A tryptophan, set in a strand between an isoleucine and a glutamine, is the most distinctive residue of the site considered here on an Hfq-related domain-containing protein from Nostocales. The design facing it is a helical minibinder of 94 residues. All structures and binding outcomes are predictions, with no measurements behind them.

Target sequence: MLTTEFDTSLPSIRQVQTLIKQTAVVEFKLLTGDLLTGRVIWQDPNCVCIVDENSQQTTVWKQAIAYIKSVNS

Starting binder sequence: MSLKEIARREFKEMIELMEEAGKNKDFDEMRRVMREARDMAEELAKEDSRFDEIFRPIASYERKFNRAKSEEDKEFYASMVTESLWGVLFLLNQ

Predicted starting complex, target first:
């Protein structure tokens, strides 16, 4: 369901805020099976935007994300 | 000093101001800084298309902050603007 309102009680919003502030490299596994790797630079109620090493920005719908994994090693 | 170097300094300062205003629950200062941040993000987007998409969340969160009825909601939307300022700073450092 698409919405213009945040549910401010959801911990995932705060998790994404932390990832952006820390400039964390994150893996996004999509329901399509695709794997995207990059840093999150913004979010809205429905989307996150990831930028990769080539400065390519990809806007991903949150509903299409299976899981998010930090890549710090 | 280049425009990018000036912008980096300004966005670093705005992040610090938003964090301090958040600690003090200074909603007038939050509003002042967010307006400046939106204006600067808009100017960056005119010069560099990498900023086109990130300007919109900043403007949207500022608008929601101004319309929010509770201090909790105002604090939340201010935190979302600060989040987006970190994103702008990252793009400027690329």
């Amino acid at each position: 369901m698409l919405t213009t309102e945040f549910d401010t009680s959801l911990p995932s919003i705060r998790q994404v805020q932390t990832l952006i502030k820390q400039t964390a490299v994150v893996e996004f596994k999509l329901l399509t099976g695709d794997l995207l790797t990059g840093r999150v630079i913004w979010q809205d109620p429905n989307c996150v935007c990831i930028v990769d090493e080539n400065s390519q920005q990809t806007t991903v719908w949150k509903q299409a994300i299976a899981y998010i994994k930090s890549v710090n090693s | 000093m280049s425009l990018k170097e000036i912008a980096r300094r300004e966005f670093k300062e705005m992040i610090e101001l938003m964090e301090e205003a958040g600690k003090n629950k200074d909603f007038d200062e939050m509003r002042r800084v967010m307006r400046e941040a939106r204006d600067m993000a808009e100017e960056l987007a005119k010069e560099d298309s990498r900023f086109d998409e990130i300007f919109r969340p900043i403007a949207s969160y500022e608008r929601k902050f101004n319309r929010a009825k509770s201090e909790e909601d105002k604090e939340f939307y201010a935190s979302m603007v600060t989040e987006s300022l970190w994103g702008v700073l990252f793009l400027l450092n690329q």

In the starting model, binder helix 3 lies against the tryptophan, target W42, while helix 4 runs from target F6 past the helical residues Q17, I20 and K21 to the strand residues R39 and V51. Every swap is in the binder, and each mutant is built on and compared with the current lead, the best design so far.

The mutant I58->M + E83->D is predicted to bind about as well as the start, which remains the current lead. Shortening the acid at position 83 moves its hydrogen bond from target Q43 to Q17 while preserving contact with Q17 and I20, plausibly an even exchange. Position 58 has no consistent partner in either form, and binder E53 loses touch with target W42.

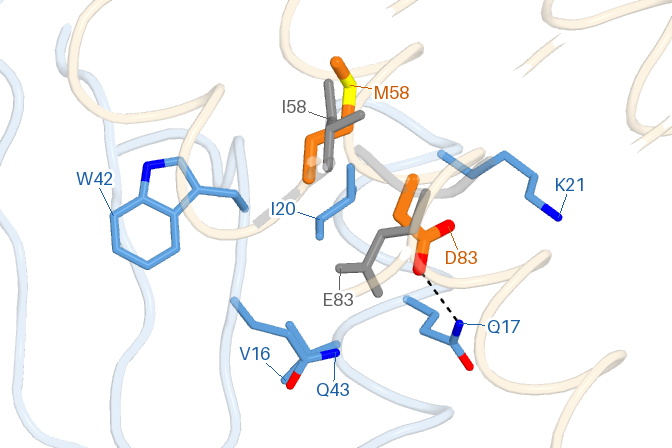
E83->D + I58->M near target Q17, I20, W42 and Q43, with old side chains in gray, new ones in orange and target residues in blue. Dashes in these pictures mark polar contacts in a single prediction; a bond that most other predictions lack is treated as absent in the text.

E53->D + S79->A is predicted to be severely damaging. In the current lead, E53 rests against target W42 and S79 hydrogen-bonds to target R14 and Q17. Aspartate has less reach and alanine has no hydroxyl, so either swap could be responsible, but the mutant cannot be placed reliably enough to tell.

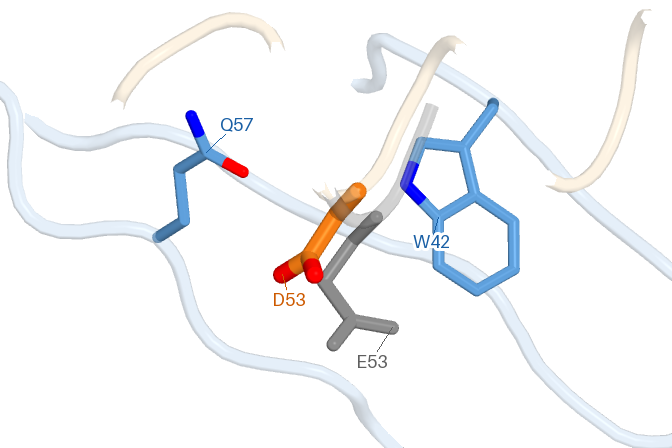
E53->D beside target W42 and Q57.

With I54->Y + K64->G, the design is predicted to bind far worse, and no dependable complex emerges. I54 ordinarily sits against target I41 and W42, where a tyrosine may be too large. Glycine, meanwhile, replaces a lysine that hydrogen-bonds to the backbone of target T4, and it tends to destabilize helices.

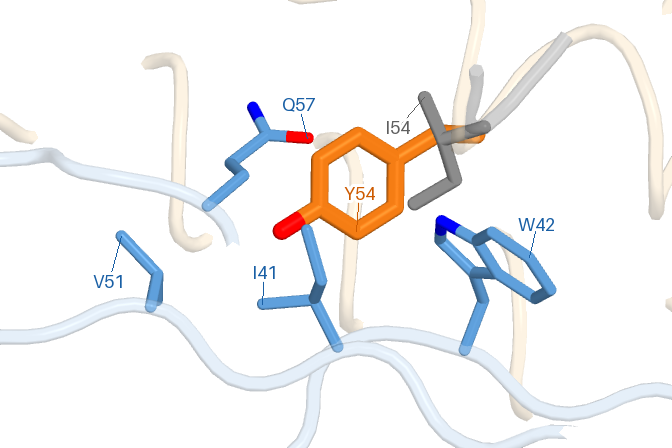
I54->Y superimposed on the earlier design's pose, with target I41, W42, V51 and Q57.

At the same positions, I54->M + K64->Y is predicted to be damaging. M54 still meets target I41 and W42, and Y64 keeps the bond to target T4 while reaching F6. Binder Y77 also gains contact with target F6, and binder E53 gains a backbone hydrogen bond with target W42. These added contacts leave the decline unexplained.

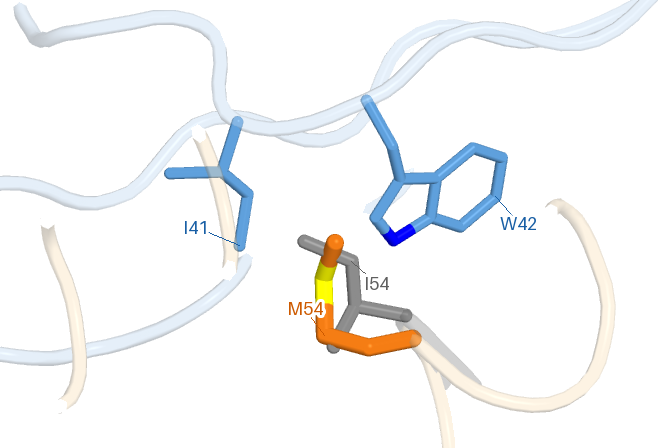
I54->M next to target I41 and W42.

The mutant E83->M + G87->Y is predicted to bind much worse, and its position on the target is uncertain. Methionine cannot reproduce the hydrogen bond from E83 to target Q43. G87 only grazes target I20 and I41, but this may mean that the helix passes too close to them to accommodate a ring.

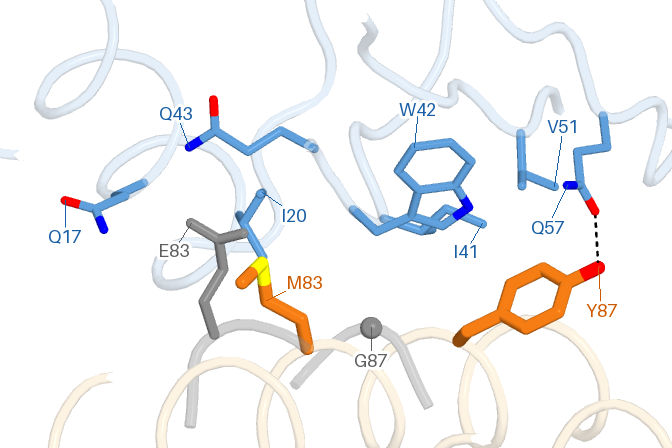
E83->M + G87->Y among target Q17, I20, I41 and Q43.

F76->Q + L91->G is predicted to do heavy damage. F76 nestles among target F6, T8, I13 and R14, and L91 covers target I41. The swaps remove hydrophobic surface toward both ends of helix 4, a likely reason why no convincing binding arrangement is found, although their shares cannot be separated.

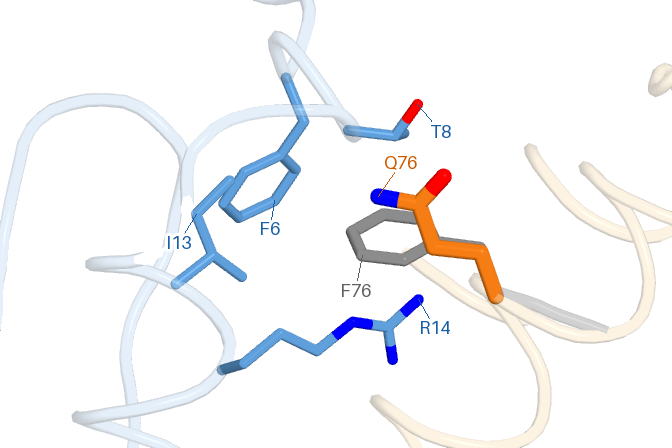
F76->Q overlaid on the earlier design's pose, with target F6, T8, I13 and R14.

E10->K + E53->S is predicted to be advantageous, and this mutant becomes the current lead. Where the glutamate merely leans on target W42, serine keeps that contact and adds hydrogen bonding to W42, partly through backbone, and to target Q57. A small hydroxyl side chain appears to suit this strand surface. Position 10 stays off the interface, though its charge reversal may also contribute.

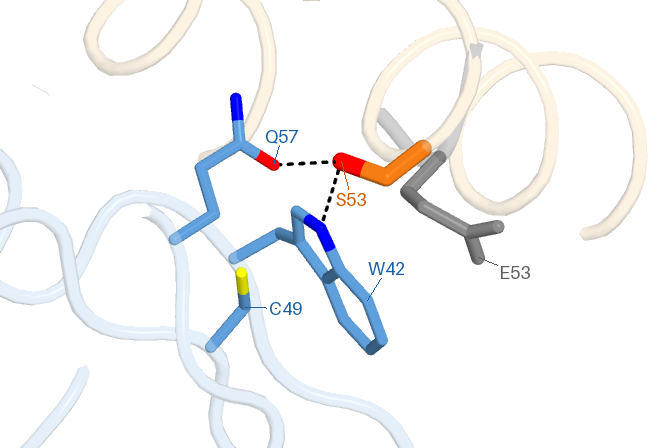
E53->S alongside target W42, C49 and Q57.

Carrying G87->Y + Q94->N, the binder is predicted to bind far worse and has no trustworthy placement. Asparagine may fall short of target S55, which Q94 touches and hydrogen-bonds to. The stronger suspicion is that tyrosine crowds target I20 and I41, which G87 just brushes, because both mutants containing Y87 fare very poorly. That swap is never tested alone, however.

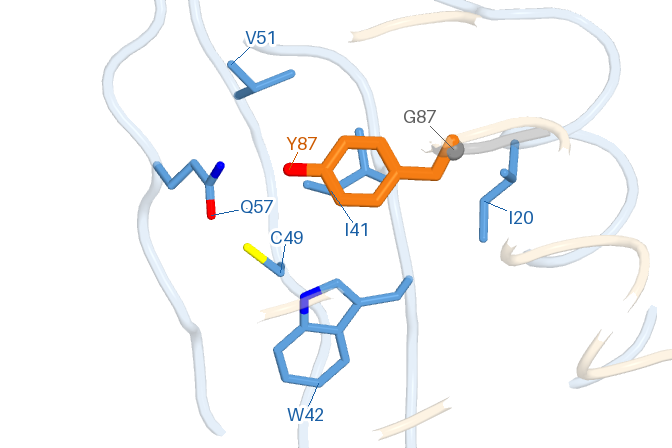
G87->Y set onto the earlier design's pose, with target I20, I41, W42 and V51.

The mutant I54->V + F90->V is predicted to bind better, and both valines are carried forward. V54 keeps target I41 but releases W42, while V90 keeps target T23 and R39 and exchanges V51 for I41. Binder W86 now reaches target I20, and binder L91 and Q94 reach target V51, although S53 loses part of its hold on target W42. The smaller side chains may let helix 4 settle closer.

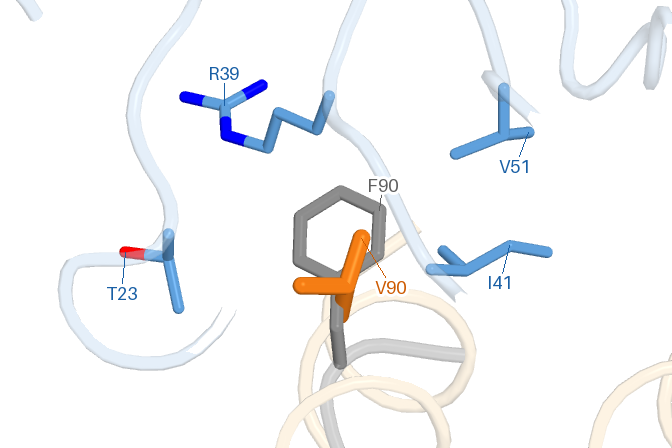
F90->V facing target T23, R39, I41 and V51.

Together, E83->D + W86->Y are predicted to be advantageous and join the current lead. Aspartate again hydrogen-bonds to target Q17 in place of Q43. Tyrosine retains the tryptophan's contact with target I20 and K21, whose aliphatic portions suit an aromatic face, but gives up T23. Since E83->D is predicted to be simply tolerated in its earlier pairing, Y86 may supply the gain, but the different backgrounds leave this open.

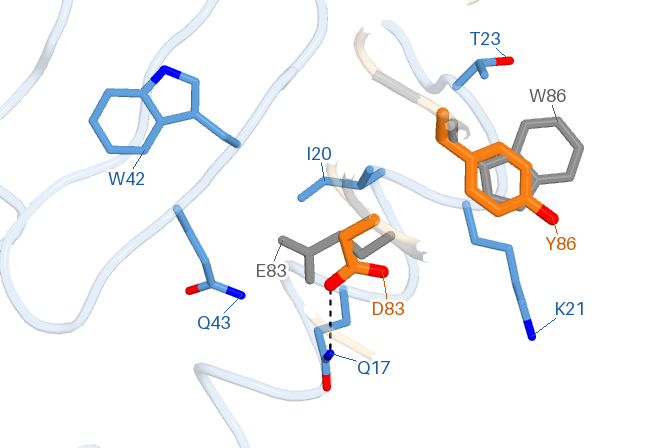
E83->D + W86->Y with target Q17, I20, K21, T23 and Q43.

With P57->A + L85->F, the design is predicted to bind better and takes over as the current lead. Alanine lies against target W42 as proline does, and neither residue at position 85 steadily engages the target. Binder S53 recovers packing and a hydrogen bond with target W42 but loses the backbone bond, and V54 leaves target I41. Removing a proline may regularize helix 3, though F85 could also act through the fold.

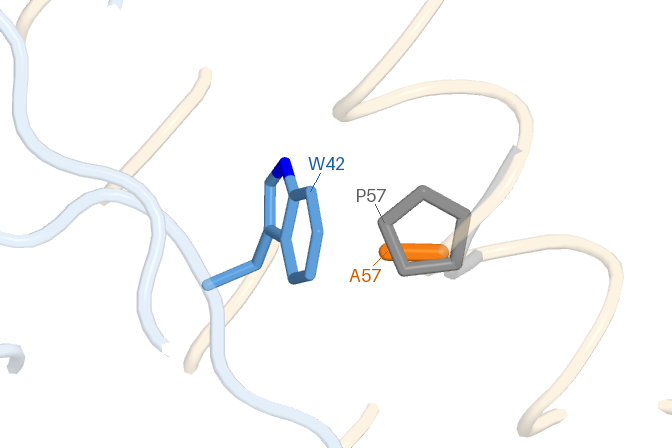
P57->A against target W42.

R50->Q + D83->R is predicted to be strongly damaging, leaving no credible model of the complex. R50 makes a backbone hydrogen bond with target Q57, which glutamine could in principle preserve. Position 83 seems the likelier cause, since a long, positive side chain replaces a short acid that bonds to target Q17 and fits against I20.

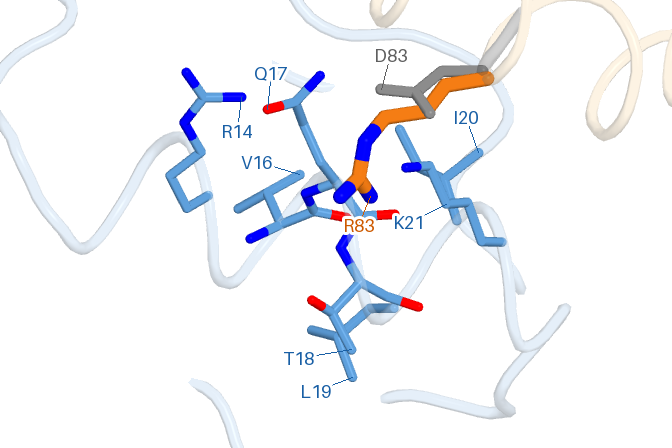
D83->R mapped onto the earlier design's pose, with target R14, Q17, I20 and K21.

The mutant S79->I + L91->M is predicted to bind much worse. Isoleucine only skims target R14 and Q17, and the hydrogen bonds to Q17 from both S79 and binder D83 disappear. Methionine extends the leucine's contact with target V51 to I41 and Q57, and binder R50 gains a bond to target S55. Depriving Q17 of its polar partners plausibly outweighs these additions.

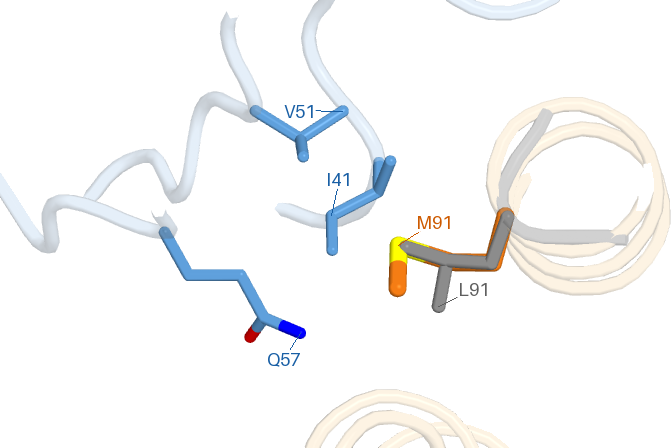
L91->M near target I41, V51 and Q57.

A37->G + M80->F is predicted to be damaging. Phenylalanine keeps the methionine's neighbors, target F6, Q17 and Q43, and adds I13, but binder F76 loses target I13 and binder Y86 loses target I20. The rigid ring may displace existing packing. Position 37 is away from the interface, although glycine there could weaken helix 2.

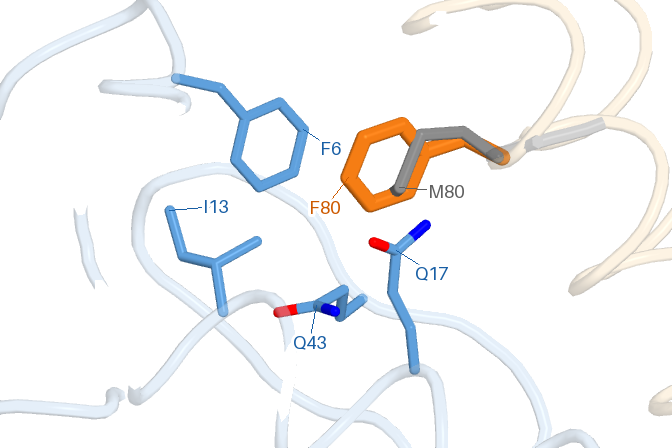
M80->F amid target F6, I13, Q17 and Q43.

After S53->F + F76->R, the binder is predicted to bind far worse. F53 still touches target W42 but lacks the serine's hydrogen bonds to it and to target Q57. R76 stays against target F6 and T8 and bonds to the F6 backbone, yet abandons I13 and R14. A positive charge is probably a poor match for that isoleucine and arginine.

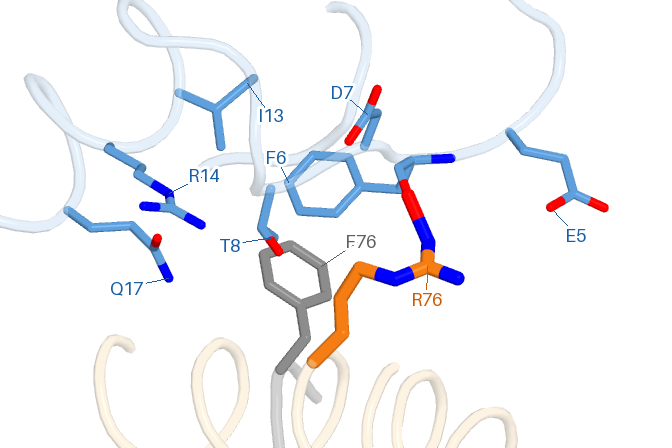
F76->R beside target F6, T8, I13 and R14.

The mutant Y61->K + V90->E is predicted to bind worse. Lysine preserves the tyrosine's hydrogen bond to the backbone of target Q43 but not its contact with F6. Glutamate remains against target R39 and I41 and forms a salt bridge with R39, while losing T23. The new ion pair apparently fails to repay the nonpolar packing given up.

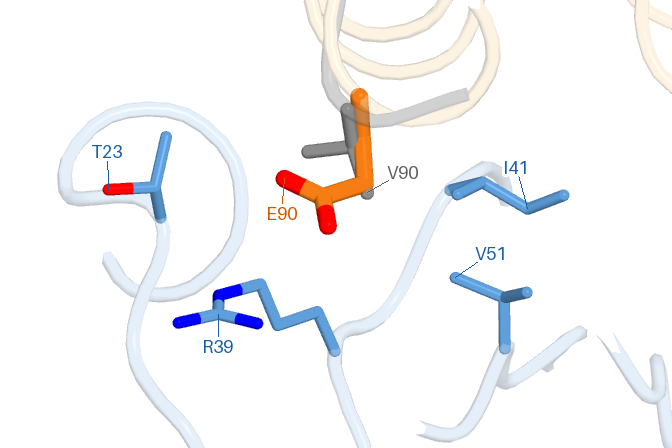
V90->E with target T23, R39, I41 and V51.

M80->W + Q94->M is predicted to be damaging. Tryptophan keeps target Q43 but shifts from F6 and Q17 toward I13, D44 and P45. M94 lies against target V51 and S55 without the glutamine's hydrogen bonds to S55 and the D52 backbone. Binder Y61 also trades target F6 for D44, and binder F76 and L91 lose target I13 and V51, respectively, suggesting a disturbance across the interface.

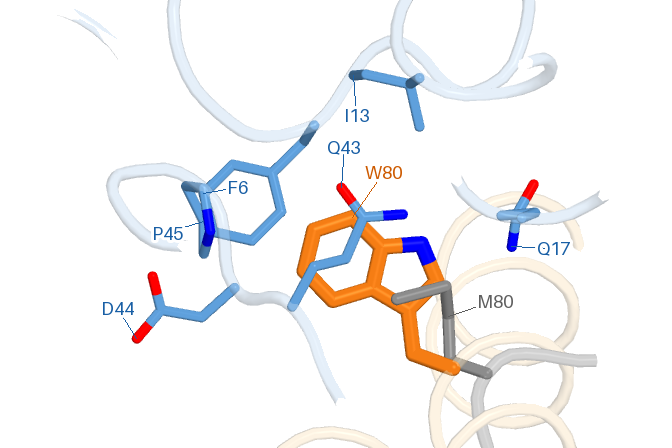
M80->W surrounded by target F6, I13, Q17, Q43, D44 and P45.

The best design overall carries E10->K + E53->S + I54->V + P57->A + E83->D + L85->F + W86->Y + F90->V. It is predicted to bind far better than the start, and its interface is modelled with confidence.

Final binder sequence: MSLKEIARRKFKEMIELMEEAGKNKDFDEMRRVMREARDMAEELAKEDSRFDSVFRAIASYERKFNRAKSEEDKEFYASMVTDSFYGVLVLLNQ

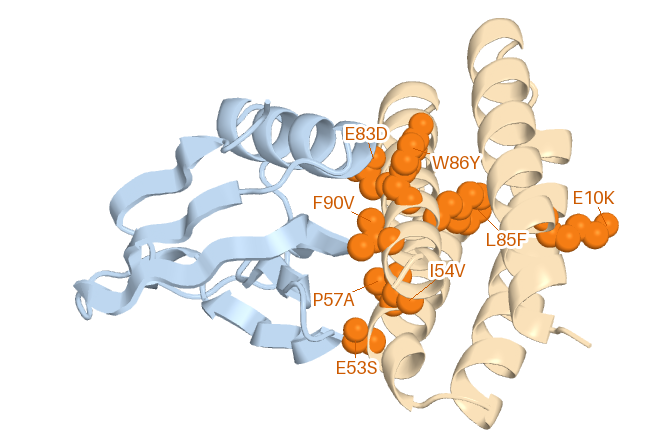
The whole final complex, with the target in pale blue, the binder in pale orange and side chains that differ from the start as orange spheres.

Because the swaps come in pairs, preferences at single positions remain inferences. On binder helix 3, the predictions favor small residues near target W42: a hydrogen-bonding serine at 53, valine at 54 and alanine at 57. Around target F6 they favor the aromatic Y61 and F76 with a flexible M80, and at target Q17 the short polar pair S79 and D83. Further along helix 4, they favor Y86 against target I20 and K21, glycine at 87, aliphatic V90 and L91 over the strands, and a polar Q94 for target D52 and S55.

The predictions argue against bulky side chains at binder positions 53, 54, 80 and 87, positive charge at 61, 76 and 83, an acid at 90, and loss of the hydroxyl at 79. Extra contacts alone do not reliably improve predicted binding, which is best served by side chains that fit the available space and leave the target's polar groups with partners.